Student: The target is the glucose PTS transporter subunit EIIB from Clostridioides difficile.

Target sequence: MSKASQQASEYIKLVGGAENVVDVTNCATRLRLTLKDDSIISKEEDFKAVGAHGLVHNGKAIQIIIGLSVPSVREEFENLL

Starting antibody Fv, numbered sequentially along each chain: VH: EVQLQQSGPGLVKPSQTLSLTCAISGDSISSEEYNWNWIRQSPSRGLEWLGRTGGPSGGSNDYAVSVKSRITINPDTSKNQFSLQLNSVTPEDTAVYYCARGPFDLLTQTPTAYLDVWGQGTMVTVSS VL: QAVVTQPASVSGSPGQSITISCTGTSSNIGGADDVSWYQQHPGKAPKLIIYEVSKRASGISYRFSGSKSGNTASLTISGLQAEDEANYYCSSRYRGISFGGGTKVTVL

Predicted starting complex, target first:
Amino acid sequence: MSKASQQASEYIKLVGGAENVVDVTNCATRLRLTLKDDSIISKEEDFKAVGAHGLVHNGKAIQIIIGLSVPSVREEFENLL
Amino acid sequence: EVQLQQSGPGLVKPSQTLSLTCAISGDSISSEEYNWNWIRQSPSRGLEWLGRTGGPSGGSNDYAVSVKSRITINPDTSKNQFSLQLNSVTPEDTAVYYCARGPFDLLTQTPTAYLDVWGQGTMVTVSS
Amino acid sequence: QAVVTQPASVSGSPGQSITISCTGTSSNIGGADDVSWYQQHPGKAPKLIIYEVSKRASGISYRFSGSKSGNTASLTISGLQAEDEANYYCSSRYRGISFGGGTKVTVL
Repeated sequence: MSKASQQASEYIKLVGGAENVVDVTNCATRLRLTLKDDSIISKEEDFKAVGAHGLVHNGKAIQIIIGLSVPSVREEFENLL
Repeated sequence: EVQLQQSGPGLVKPSQTLSLTCAISGDSISSEEYNWNWIRQSPSRGLEWLGRTGGPSGGSNDYAVSVKSRITINPDTSKNQFSLQLNSVTPEDTAVYYCARGPFDLLTQTPTAYLDVWGQGTMVTVSS
Repeated sequence: QAVVTQPASVSGSPGQSITISCTGTSSNIGGADDVSWYQQHPGKAPKLIIYEVSKRASGISYRFSGSKSGNTASLTISGLQAEDEANYYCSSRYRGISFGGGTKVTVL
């Protein structure tokens, strides 16, 4: 299991499961999500504990700050949806 | 006024690559305010969003699950245009193909879910 | 398969109001205000008429209005005119952009 696959699996749990994910995109360093319910996501500290640099929370628009591995993490994340 | 002008062949043989181009006038492919999309339409499948490129820099393209293994969308900043390549086509890929512009939402830092300017459409038939 | 569903056809007489429904789930229409409507005349590209549930695109007549209740969005065309005869598509955000199957509007 790759590091990207392991991180994607953890991020799925932390954002409330695959069914909570409406849309996925990214920039160079961030995984950008639109969620159904943003009240059930985990705290920023839990994201950092599994390797994220931070979390931006703007309502249902969530950004996980991952770094340059974001394309690989996104691919694995999308495979779990 | 922003206009999108499409070009490319209307007939492609099965197993080959479908390749189309969309030229932008009145706006810049490099604008951080917009993203650039491909959509197709057929009688059996209706309108299908295929993917997009653009928005703030960072190399993010978004592709529909149904085509993500076969699709590439490339911007060409020097020509102010963007392209669609769809590999390994079958007759099920026969459709009218459209390019379209979508605004980028600066507050959420994500593409919006609507398309405000459309190209004229290109009929592509996949047949022997 | 379409993530959102529309009736295949709706008809009305000139001057009447008609409503086209677009039904999805809490994951798309119910969960976000990302509903759009497009008008398409034969041989033409789709044209954006409504975005973000109820906002009219530039140049679109006040006869077109949009709304949402629960998992159903609606497009209402008041004062129906012959030129409104076209296909109408809704769309929502779900893993990109998802379109409904389209509704043919016939003006009697």

Tutor: All structures and binding effects here are computed by a model rather than measured.

Student: What does VL R93L do?

Tutor: It is predicted to bind far worse. In CDR-L3, R93 forms a salt bridge with target D23 and rests against V22 and T34. Leucine leaves no reliable pose, probably because it cannot pair with the aspartate.

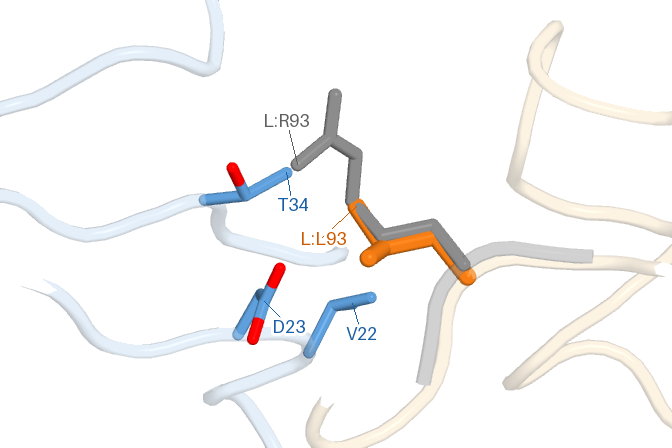
VL R93L overlaid on the earlier pose near target V22, D23 and T34, with the old side chain gray, the new orange and the target blue. In every panel, a dashed line is a polar contact in that particular model; the text counts only contacts that most of the models share.

Student: And VH S60N?

Tutor: Predicted binding is about the same. This CDR-H2 serine hydrogen-bonds to target T25, N26 and R74. Asparagine engages only N26, but its hydrogen bonds and packing there may compensate. The template stays.

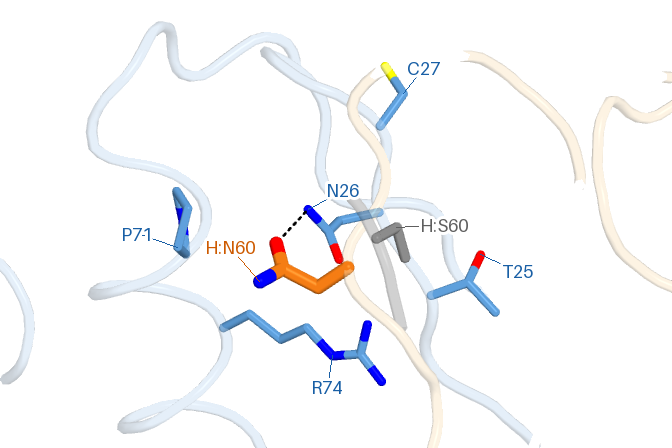
VH S60N with target T25, N26 and R74.

Student: How does VH R52W fare?

Tutor: The candidate is predicted to bind far worse. R52, in CDR-H2, only grazes target D23, yet tryptophan yields no dependable pose. Lost charge near that aspartate or the ring's bulk could be responsible.

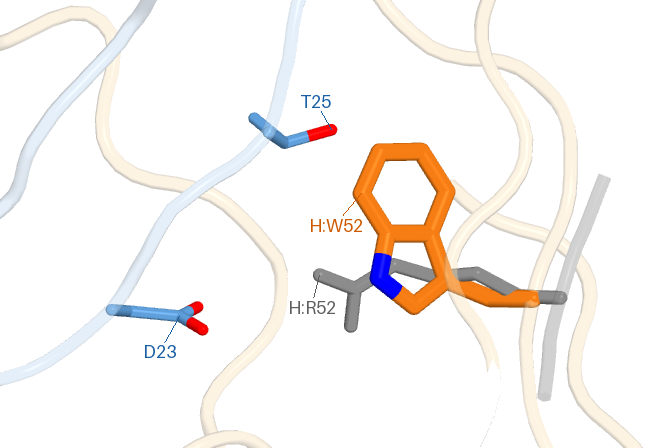
VH R52W with target D23 and T25.

Student: What about VL R93Y?

Tutor: It too is predicted to bind far worse, with an uncertain pose. Tyrosine can pack and donate a hydrogen bond but, like leucine, is uncharged, suggesting that the salt bridge to target D23 matters.

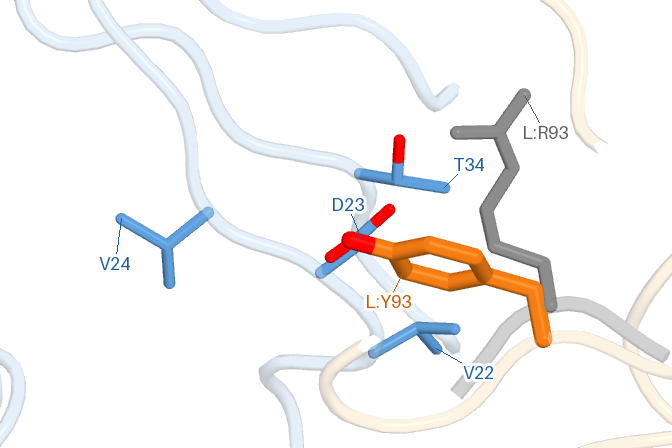
VL R93Y overlaid on the earlier pose near target V22, D23, V24 and T34.

Student: What happens with VH P111V?

Tutor: The model predicts worse binding. This CDR-H3 proline brushes target T25. Valine makes no lasting contact, and VH T108 loses its packing against target A61. Proline may help shape the loop in this template.

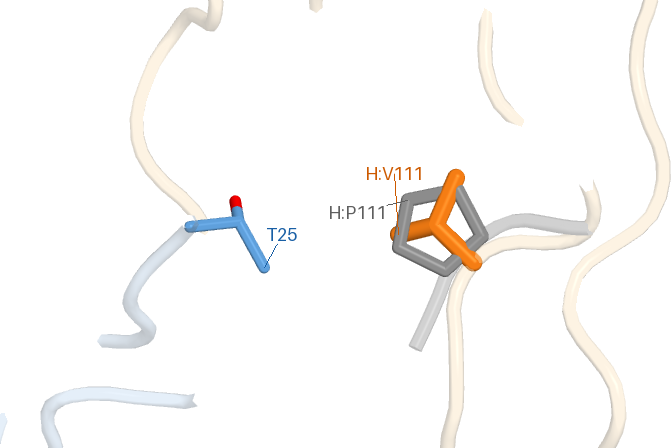
VH P111V beside target T25.

Student: And VL R95Y?

Tutor: Far worse binding is predicted. In CDR-L3, R95 hydrogen-bonds to the backbone of target V21, pairs backbones with V22 and leans on L81. Tyrosine keeps all this and adds packing against both valines, so the contacts don't explain the drop.

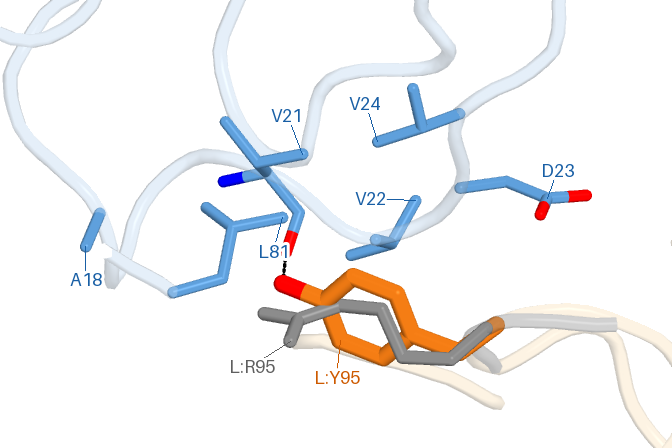
VL R95Y with target V21, V22 and L81.

Student: Does VL S26A change anything?

Tutor: Predicted binding is essentially unchanged. Serine and alanine at this CDR-L1 position both just skim target K36, so the hydroxyl seems dispensable.

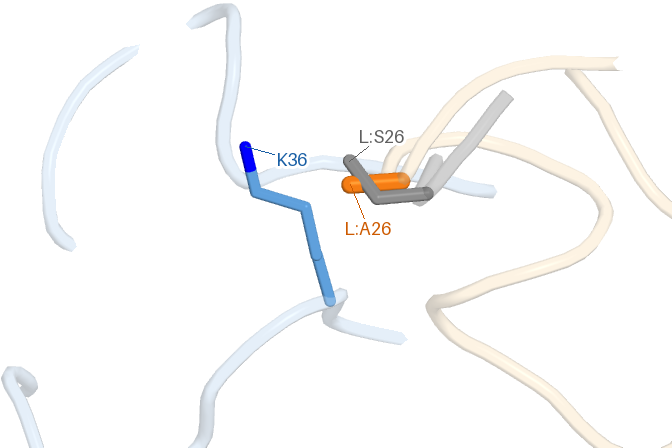
VL S26A beside target K36.

Student: What about VH T110A?

Tutor: That candidate is predicted to bind worse. T110, in CDR-H3, lightly touches target T25 and R32, while alanine holds no contact. Threonine may fill a little space or steady the loop.

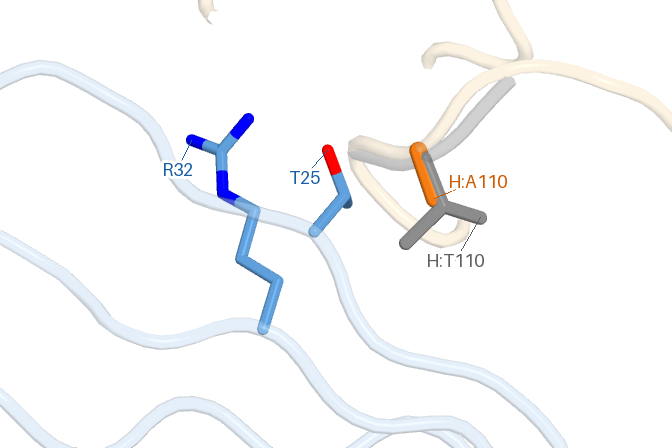
VH T110A with target T25 and R32.

Student: How does VL G31F do?

Tutor: It is predicted to bind far worse. The backbone of this CDR-L1 glycine hydrogen-bonds to target K60. Phenylalanine instead presses against V22, T34, L35, K36 and K60, and VL R95 gains a hydrogen bond to the backbone of target A18. The extra contacts may reflect a ring wedged in awkwardly.

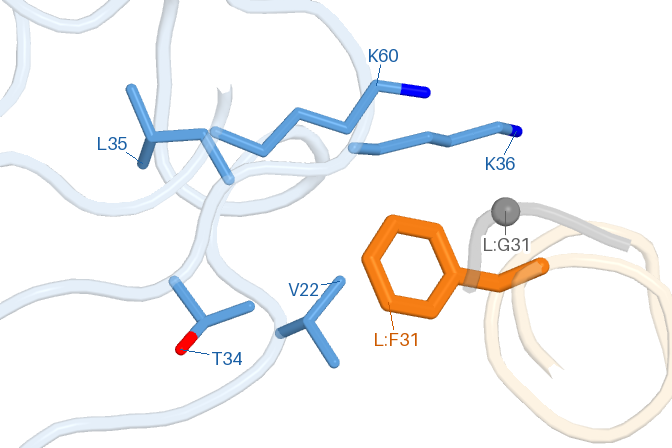
VL G31F with target V22, T34, L35, K36 and K60.

Student: And VL R95F?

Tutor: This one is predicted to bind better and becomes the template. Phenylalanine gives up the hydrogen bond to target V21 but keeps the backbone pairing with V22, and packs against V21, V22, D23, V24 and L81. VL R93 loses its packing against target V22. The largely hydrophobic patch plausibly suits a nonpolar ring.

Student: Tyrosine has that ring too. Why the difference?

Tutor: Only its hydroxyl sets it apart. That group may be costly to bury or may shift the ring, which in tyrosine does not pack against target D23 or V24.

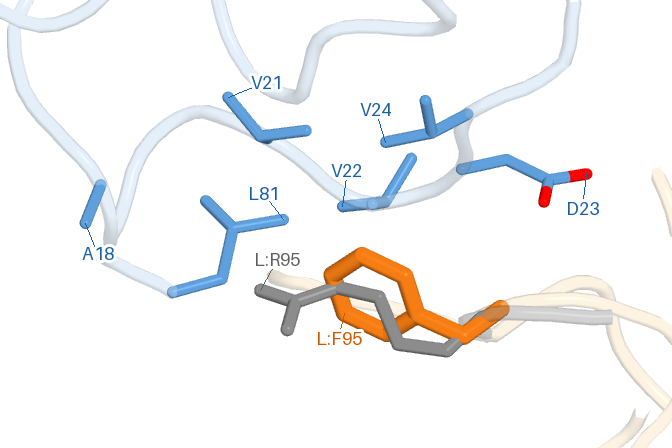
VL R95F with target V21, V22, D23, V24 and L81.

Student: What does VL G31I do on that template?

Tutor: Better binding is predicted, so the template now carries VL R95F+G31I. The backbone hydrogen bond to target K60 disappears and isoleucine makes no persistent contact, leaving the gain unexplained. It might favor a useful loop shape without intruding as phenylalanine seemed to, though that candidate had a different template.

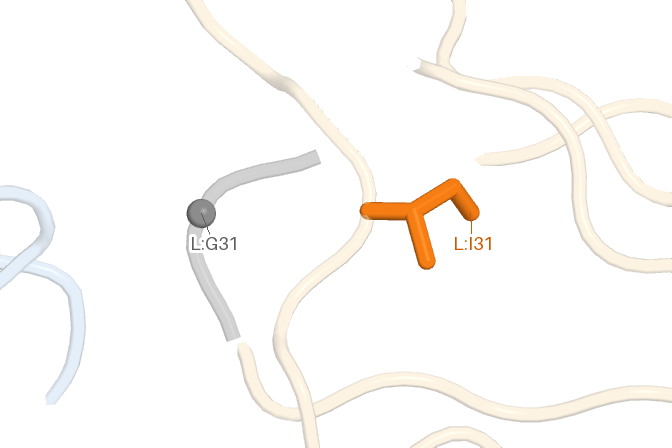
VL G31I, with the old binder overlaid on the new pose and no target residue near enough to draw.

Student: How about VH S60K?

Tutor: The prediction is worse binding. Lysine loses serine's hydrogen bonds to target T25, N26 and R74, retaining only packing against N26, although VH P111 now packs against target T25. Asparagine still bonded to N26, which may be why it was tolerated. Lysine also brings positive charge near target R74.

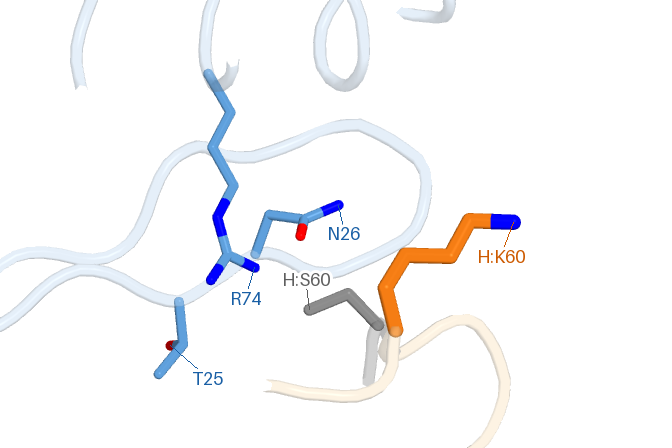
VH S60K with target T25, N26 and R74.

Student: And VH L106T?

Tutor: Predicted binding stays about level. Neither residue at this CDR-H3 position keeps contact with the target, which may be why added polarity matters little.

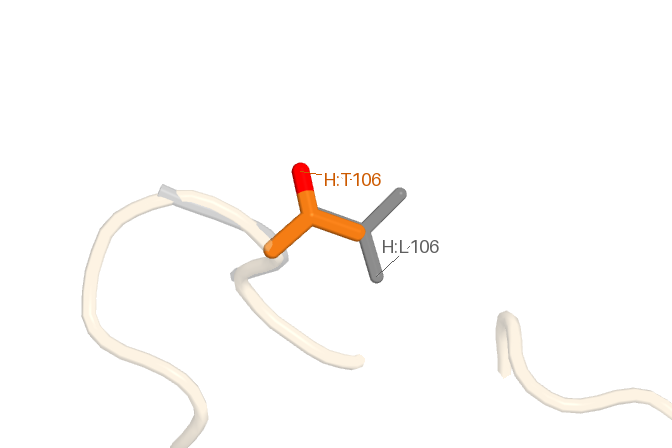
VH L106T, with no target residue near enough to draw.

Student: What comes of VH G55S?

Tutor: It is predicted to bind about as well as the template. The CDR-H2 glycine has no stable contact, and serine only grazes target N26. VH S60 rearranges its hydrogen bonds to target N26, and VH D62 loses one to target T25. Meanwhile, VH Q109 and P111 gain packing against target R32 and T25, respectively. These shifts seem to cancel.

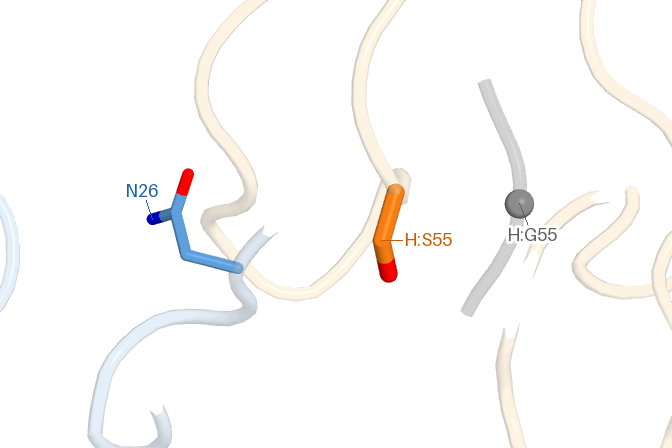
VH G55S beside target N26.

Student: What does VH P111V do on the current template?

Tutor: Here predicted binding barely changes, and the template stays. Valine brushes target T25 as proline does. VH L107 and Q109 lose hydrogen bonds to target N58 and Q63, and VH T108 loses its packing against target A61. The contacts don't explain why the earlier penalty is absent, but a mutation's effect can depend on its template.

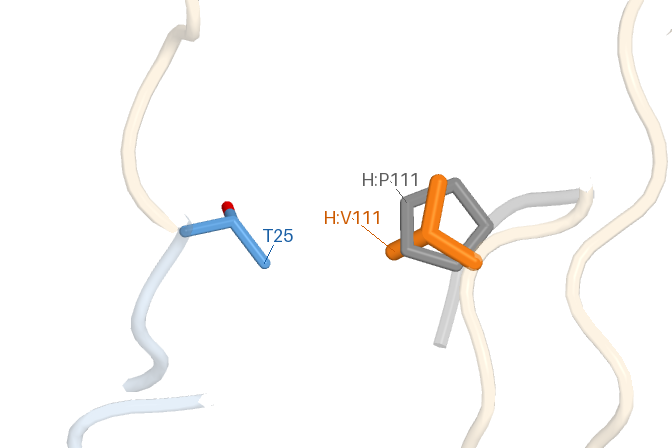
VH P111V beside target T25.

Student: And VL Y94P?

Tutor: It is predicted to bind far worse. Y94 hardly touches target V22, yet proline leaves no trustworthy pose. Proline restricts the backbone and lacks an amide hydrogen, so it may distort CDR-L3 between VL R93 and F95.

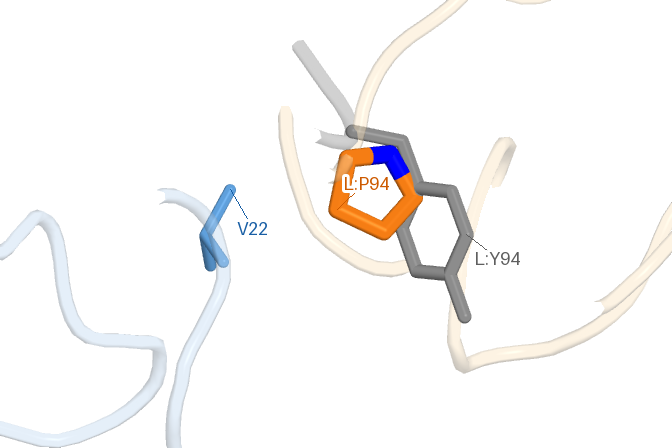
VL Y94P beside target V22.

Student: Which design is best overall?

Tutor: The one carrying VL R95F+G31I, which has a confidently modelled interface and is predicted to bind far better than the start.

Final sequence: VH: EVQLQQSGPGLVKPSQTLSLTCAISGDSISSEEYNWNWIRQSPSRGLEWLGRTGGPSGGSNDYAVSVKSRITINPDTSKNQFSLQLNSVTPEDTAVYYCARGPFDLLTQTPTAYLDVWGQGTMVTVSS VL: QAVVTQPASVSGSPGQSITISCTGTSSNIGIADDVSWYQQHPGKAPKLIIYEVSKRASGISYRFSGSKSGNTASLTISGLQAEDEANYYCSSRYFGISFGGGTKVTVL

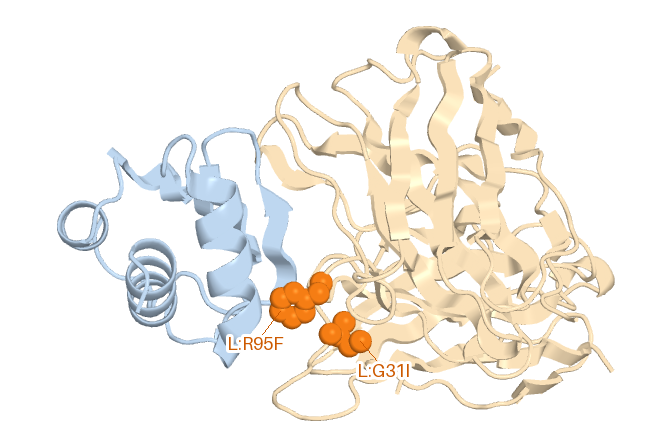
The final complex, with the target pale blue, the binder pale orange and the mutated side chains as orange spheres.

Student: So what does this target want from a binder?

Tutor: The predictions favor gripping the target strand from V22 to N26. Target D23 wants positive partners, and both VL R93 and VH R52 form salt bridges with it in the final model. VL F95 supplies a nonpolar ring for target V21, V22, V24 and L81, while the backbones of VL F95 and G96 hydrogen-bond to the strand.

At target T25, N26 and R74, a compact hydrogen-bonding residue such as serine suits VH 60, with VH D62 pairing with target R74. Isoleucine is favored at VL 31, apparently indirectly. Salt bridges from VL D33 to target K60 and from VH K68 to target E78 also appear, though their worth is untested. CDR-H3 reaches target N58, A61 and Q63, but one candidate loses those contacts at little predicted cost.

The predictions argue against removing either arginine near target D23, and against tyrosine at VL 95, phenylalanine at VL 31, proline at VL 94, lysine at VH 60 and alanine at VH 110. Extra contacts alone are no guarantee of better predicted binding.